Shaping a nanobody against an Aspergillus Cyanovirin-N domain protein

The starting design is a 113-residue nanobody that sets all three CDR loops, and a little framework, against the strands and nearby loops of a Cyanovirin-N domain-containing protein from Aspergillus. The structures and binding effects described here are model predictions, not experimental findings.

Target sequence: MFHRSSKNIRIRHKAGSAMLLADAEDMNGSYTPNCVPLDDLIGVKDGQLVWGGSDFIDSVGAGRIYLEDTQHGPKMVAEVAKGDGSREIQTIELSEKIANVGGRLQYIDR

Starting nanobody: QVQLQESGGGLVQPGGSLRLSCAASGTIYSLKSMGWYRQAPGKERELVASIIGEDNISYAESVEGRFTISRDNVKNTLYLQMNSLKPEDTAMYYCRDYLDDSWGQGTQVTVSS

Folding the sequences together gives this model.
Amino acid sequence: MFHRSSKNIRIRHKAGSAMLLADAEDMNGSYTPNCVPLDDLIGVKDGQLVWGGSDFIDSVGAGRIYLEDTQHGPKMVAEVAKGDGSREIQTIELSEKIANVGGRLQYIDR
Amino acid sequence: QVQLQESGGGLVQPGGSLRLSCAASGTIYSLKSMGWYRQAPGKERELVASIIGEDNISYAESVEGRFTISRDNVKNTLYLQMNSLKPEDTAMYYCRDYLDDSWGQGTQVTVSS
């Protein structure tokens, strides 16, 4: 949803931090830069990325996070460590819980 | 929706080689993130090799140095070159497209003398 009214959608990943960056359209048609701290919204449960958790970046470690376009919006793709030392590829649809509300990207907890 | 079909499995002696193919068809939106998995009888399915994004490639420790994953974007085909095969590589091998969350039907690889 937010992807239909936003530009320059990307993830900034650095040690201990993952941010969703985008320019979101407001009610006047102007685009406002937004930064959403995904670390506060996404965690890992049973080796899977989940909304409502936190600190998923701890399980990504030195791996890279990719944002890939799909017909349903931007999908985050990451290699996540499991508890047994192995790794798994996990994905999460960012438009599932993030919405553009008047030029501000907001987490919609439902 | 993406449909995936593996091929190239078979019976091979230890030390031998096989090349697996995974052909993609149907409604293809993006094949930038794909991987190979395997499942031996009585074991959980495990990730063997993956490409995510443009060229970020990763291998399970047990196959690193012996297996090579590659992709042909013109043919929409993912490959797994398997060299120096061992009996413990015996498994059903599956390909997966991460964006569509689609799996192939699998191809059997059997390594025995």

Residues are numbered sequentially along each chain, without an antibody scheme. At the outset, CDR1 lies along the target's Glu68 to Gln71, CDR2 covers Tyr66, Val77, Glu79 and Ile89, and CDR3 reaches Glu68, Thr70, Lys75, Glu88 and Ile89. Every substitution is in the nanobody, and each candidate is built on the best design so far and compared with it.

Ile52 in CDR2 rests on the target's Tyr66, Val77 and Ile89. Is Ile52→Leu predicted to bind less or more avidly? More avidly, and it is carried forward. Leucine keeps Ile89 and trades the other contacts for Arg64, while the nanobody's Asn56 gains a hydrogen bond to the target's Gly63 backbone. Branching farther from the backbone seems to help CDR2 settle against this loop.

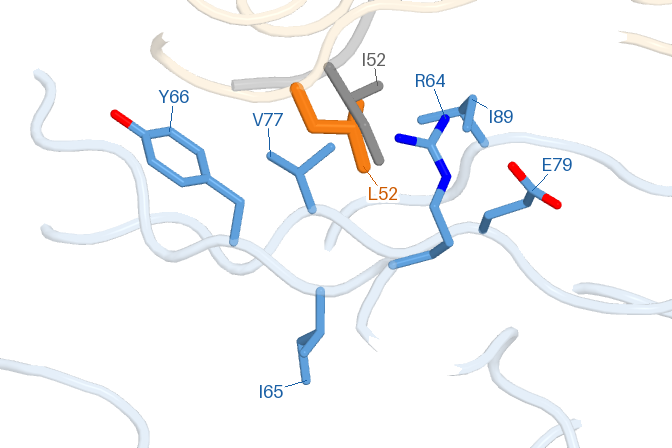
Ile52→Leu beside the target's Arg64, Tyr66, Val77 and Ile89, with the old side chain gray, the new one orange and target residues blue. Each close-up shows one of several predicted models, with close polar atoms joined by dashes; only those that persist from model to model count as bonds in the text.

Ser58, also in CDR2, now leans on the target's Arg64. If we make Ser58→Thr, do we lose predicted affinity? Yes, it falls sharply, and the model cannot place the nanobody with confidence. The extra methyl group may crowd a tight spot, though there are no reliable contacts to check.

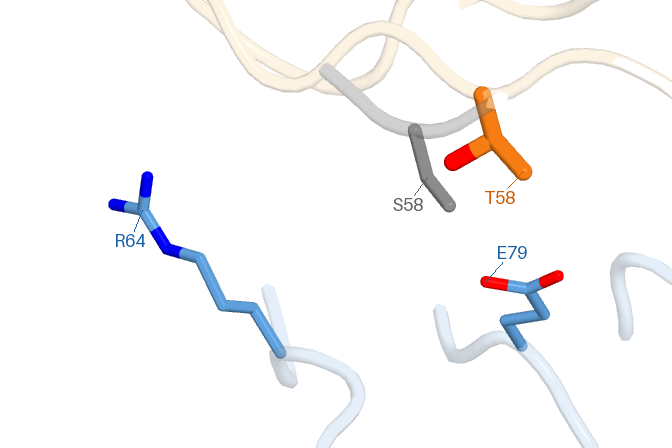
Ser58→Thr with the target's Arg64 and Glu79.

Should Ser58→Gly, which removes the side chain touching Arg64, count as a predicted gain in binding? Yes, it gains, and the glycine stays. It only grazes the target's Arg64, so the benefit may come from leaving that long side chain room, or from a more flexible backbone.

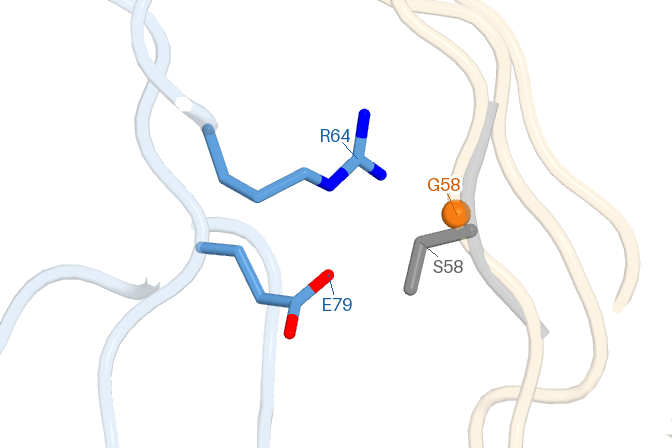
Ser58→Gly with the target's Arg64 and Glu79.

Does modelled binding survive Gly58→Arg at this lightly touching position? No, it weakens greatly. The arginine forms a salt bridge with the target's Glu79 and a hydrogen bond to the Ala62 backbone, but it also presses its positive charge against Arg64. The nanobody's Asn56 loses hydrogen bonds to Gly63 and Arg64, and the new contacts apparently cannot repay the disruption.

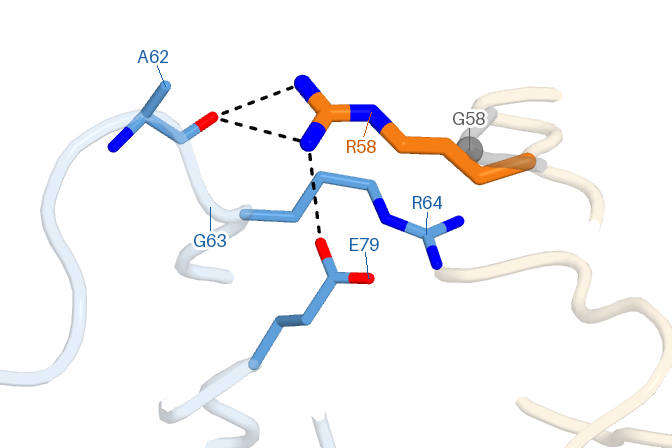
Gly58→Arg with the target's Ala62, Gly63, Arg64 and Glu79.

Gly53 in CDR2 just brushes the target's Tyr66. Does Gly53→Ser bind less or more avidly in the model? Less avidly. Serine sits against Tyr66, and the nanobody's Lys32 gains a salt bridge with Glu68. These added contacts do not explain the loss; perhaps the loop needs glycine's freedom to bend.

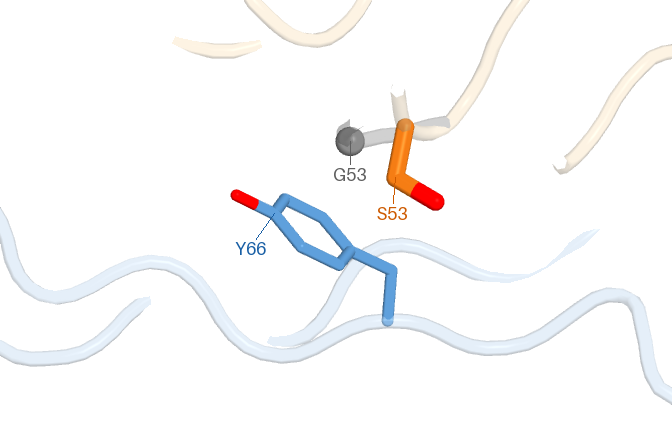
Gly53→Ser with the target's Tyr66.

Ser50 in CDR2 hydrogen-bonds to the target's Arg64 and touches Ile89. Would Ser50→Phe cost us computed affinity? Yes, a great deal. The ring lies on Glu79 and Ile89 but cannot replace the hydroxyl's bond. The nanobody's Leu52 also leaves Arg64, and Asn56 loses hydrogen bonds to that loop, suggesting that the bulk unsettles the surrounding network.

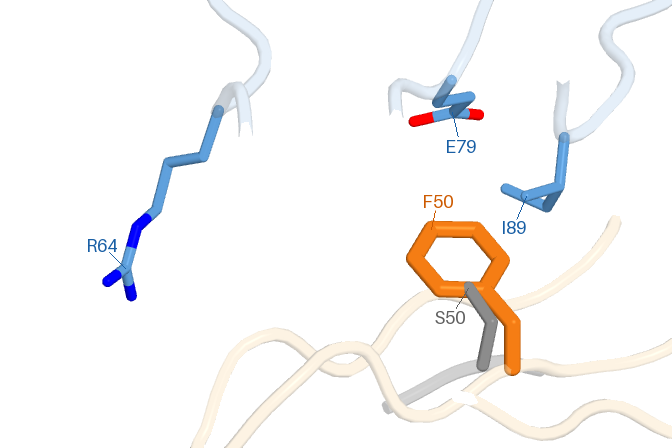
Ser50→Phe with the target's Arg64, Glu79 and Ile89.

Tyr98 in CDR3 lies against the target's Ile89. Is Tyr98→Lys a gain-of-binding candidate by prediction? No, it loses heavily, and no dependable binding arrangement emerges. A flexible, charged chain is probably a poor replacement for an aromatic ring on this hydrophobic surface.

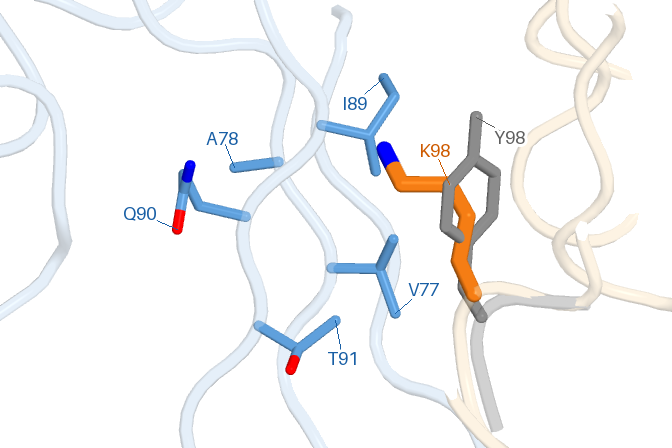
Tyr98→Lys laid onto the earlier design's pose, with the target's Val77, Ile89 and Thr91.

Ser33 in CDR1 hydrogen-bonds to the target's Glu68. Does predicted binding come through Ser33→Lys intact? No, it is much weaker. Lysine makes a salt bridge with Glu68 and stretches across Tyr66 and Val77, but the nanobody's Ser50 and Leu52 both lose hold of Arg64. Fitting in the long chain seems to pull CDR2 out of place.

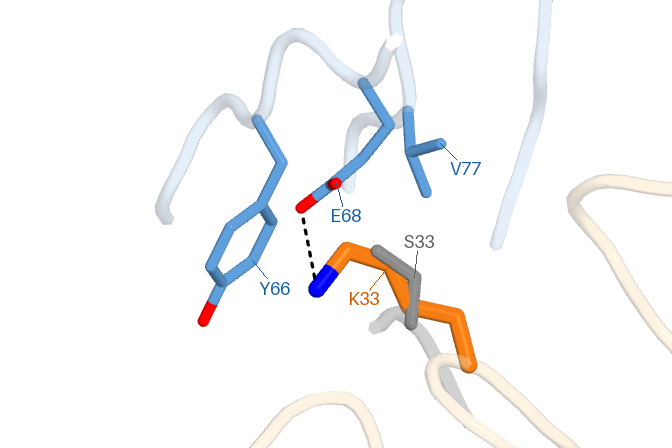
Ser33→Lys with the target's Tyr66, Glu68 and Val77.

Asn56 in CDR2 hydrogen-bonds to the target's Gly63 backbone and to Arg64. Should we expect Asn56→Tyr to bind less or more avidly? Far less avidly. Tyrosine turns to rest on Tyr66 and bond with Glu79, while the nanobody's Ser50 and Leu52 part from Arg64. Even a new salt bridge from its Asp55 to Arg64 does not compensate, so the compact amide looks important for anchoring this loop.

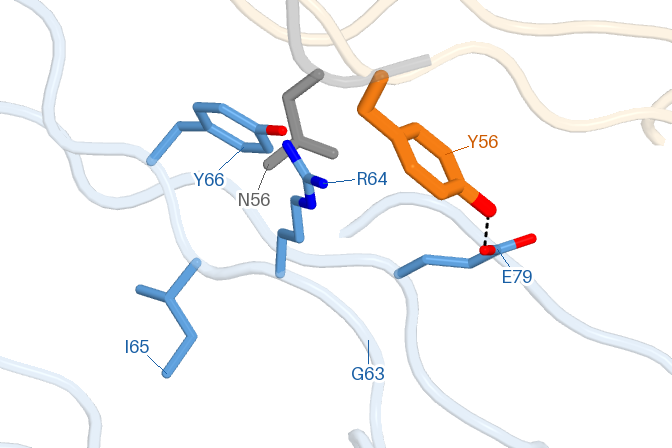
Asn56→Tyr with the target's Gly63, Arg64, Tyr66 and Glu79.

Leu52 sits on the target's Arg64 and Ile89. If we make Leu52→Val, does modelled affinity drop? Yes, it falls. Valine touches Tyr66, Val77 and Ile89, just as the original isoleucine did, and the hydrogen bonds from the nanobody's Ser50 to Arg64 and Asn56 to Gly63 disappear. Both residues that branch close to the backbone seem to favor this poorer seating.

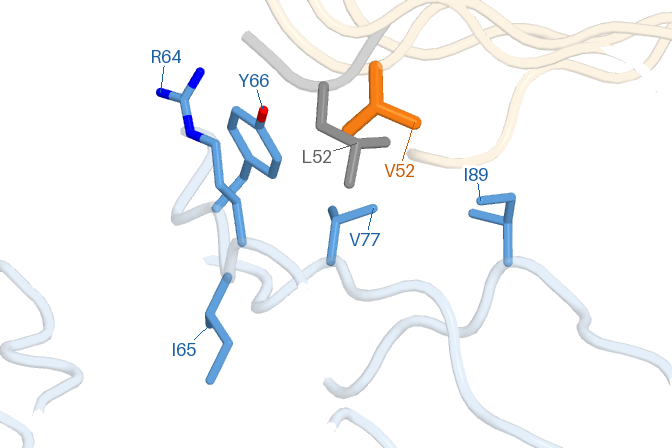
Leu52→Val with the target's Arg64, Tyr66, Val77 and Ile89.

Gly58 makes only glancing contact with the target's Arg64. Should Gly58→Asp be considered a predicted gain? No, it is a large loss, with no trustworthy placement on the target. Aspartate could pair with Arg64 in principle, but the acidic Glu79 is also near. With threonine and arginine faring badly too, lack of space is the simplest reading.

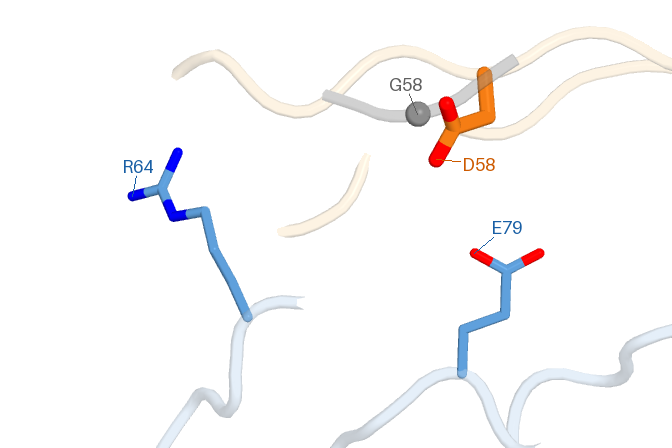
Gly58→Asp with the target's Arg64 and Glu79.

Does computed binding withstand Leu52→Asp, which replaces the side chain touching the target's Arg64 and Ile89? No, it weakens drastically, and the model settles on no convincing complex. Burying a carboxylate beside Ile89 probably costs more than pairing with the arginine could return.

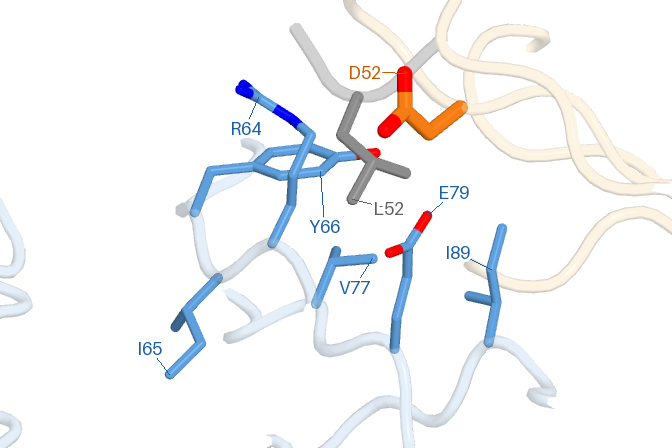
Leu52→Asp with the target's Arg64, Tyr66, Val77 and Ile89.

Ser33 still offers its hydroxyl to the target's Glu68. Is Ser33→Ala predicted to bind less or more avidly? More avidly, and this becomes the best design so far. Alanine gives up the hydrogen bond and nestles against Tyr66. The nanobody's Tyr98 gains contact with Val77 and a backbone hydrogen bond to Lys75, although its Arg96 loses a salt bridge with Glu88. A small nonpolar group here appears to let CDR3 fit more closely.

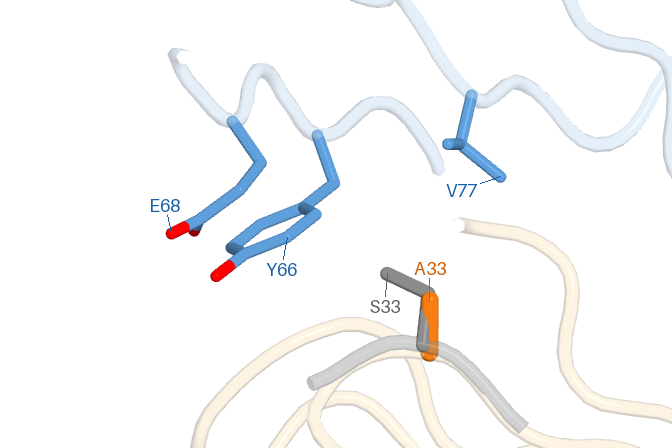
Ser33→Ala with the target's Tyr66, Glu68 and Val77.

Leu99 in CDR3 touches the target's Glu68 and bonds through its backbone to Lys75. Do we lose predicted affinity with Leu99→Val? Yes, it declines. Valine keeps both contacts, but the nanobody's Tyr29 loses its hydrogen bond to Gln71 and Tyr98 its bond to Lys75. Other contacts form, including the earlier salt bridge to Glu88, so the cause is unclear; the shorter side chain may shift the neighboring loops.

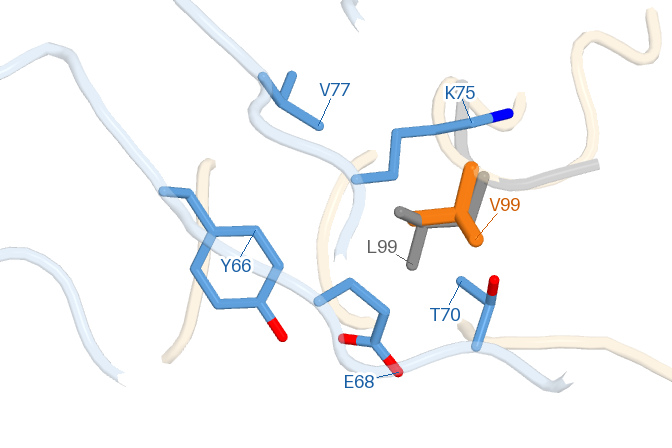
Leu99→Val with the target's Glu68, Thr70 and Lys75.

Tyr98 now covers the target's Val77 and Ile89, with its backbone bonded to Lys75. Does the model make Tyr98→Pro a gain in binding? No, it loses binding. Proline retains only Ile89, and the nanobody's Tyr29 and Lys32 lose contacts as well. Losing the broad ring probably matters, and proline's constrained backbone may add to the cost.

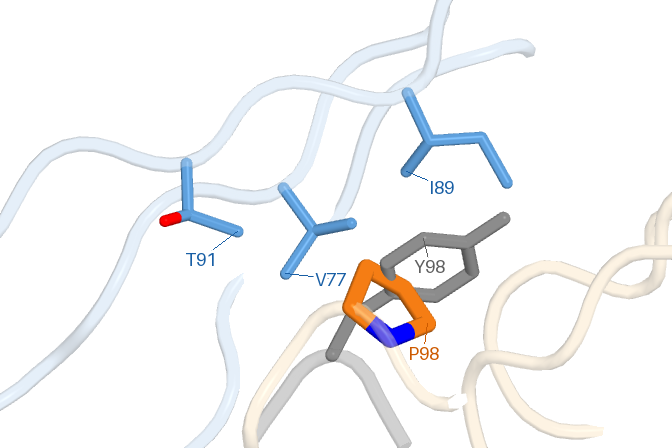
Tyr98→Pro with the target's Val77, Ile89 and Thr91.

Is binding expected to survive Tyr98→Thr at that same spot over Val77 and Ile89? No, it weakens. Like proline, threonine touches only Ile89 and lacks the bond to Lys75, while the nanobody's Leu47 and Ser50 pick up the target's Glu79. Threonine has an ordinary backbone, so the shared loss points toward the missing ring.

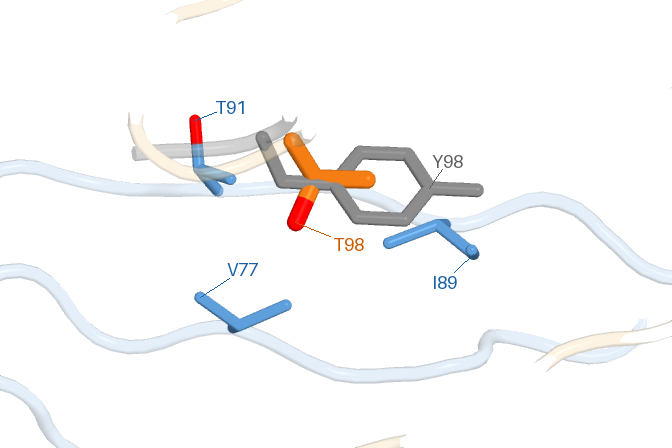
Tyr98→Thr with the target's Val77, Ile89 and Thr91.

Leu52 remains against the target's Arg64 and Ile89. Would Leu52→Gln bind less or more avidly by prediction? Much less avidly, and its position on the target becomes uncertain. Glutamine is uncharged and close to leucine in size, so together with aspartate it suggests that polarity itself is unwelcome here.

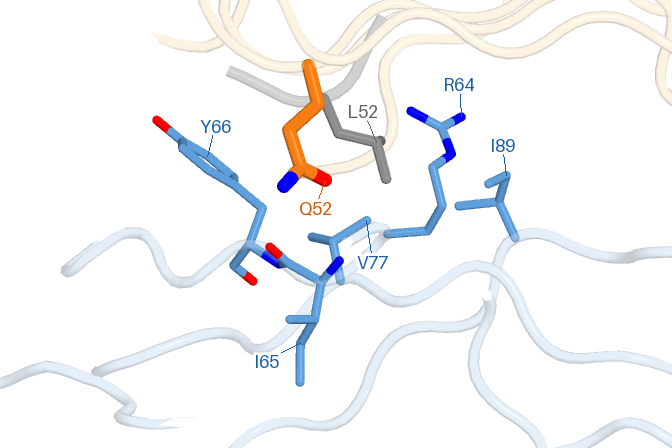
Leu52→Gln laid onto the earlier design's pose, with the target's Arg64, Tyr66, Val77 and Ile89.

The best design overall carries Ser33→Ala + Ile52→Leu + Ser58→Gly. It is predicted to bind far better than the start, with a confidently modelled interface.

Final nanobody: QVQLQESGGGLVQPGGSLRLSCAASGTIYSLKAMGWYRQAPGKERELVASILGEDNIGYAESVEGRFTISRDNVKNTLYLQMNSLKPEDTAMYYCRDYLDDSWGQGTQVTVSS

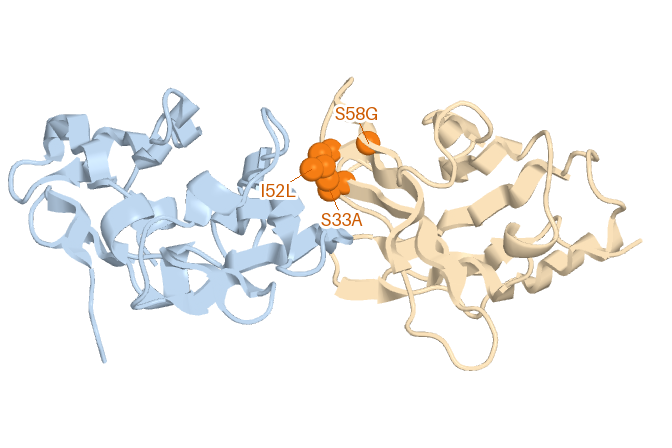
The whole final complex, with the target pale blue, the nanobody pale orange and the side chains that differ from the start as orange spheres.

For this target, the predictions favor a binder that holds the Gly63–Arg64 loop while covering Tyr66, Val77 and Ile89. In the nanobody, the compact polar Ser50 and Asn56 supply hydrogen bonds to that loop, leucine at 52 spans Arg64 and Ile89, and glycine at 58 leaves room. Alanine at 33 suits Tyr66, and the aromatic Tyr98 covers Val77 and Ile89. Glycine is preferred to serine at 53, and leucine to valine at 99. Backbone bonds from Tyr98 and Leu99 and a salt bridge from Asp101 engage the target's Lys75, while Tyr29 holds the edge at Thr70 and Gln71.

The predictions argue against bulk at binder positions 33, 50, 56 and 58, polar or beta-branched residues at 52, and small or charged replacements at 98. A new salt bridge is a poor trade here when it disturbs the network around the target's Arg64.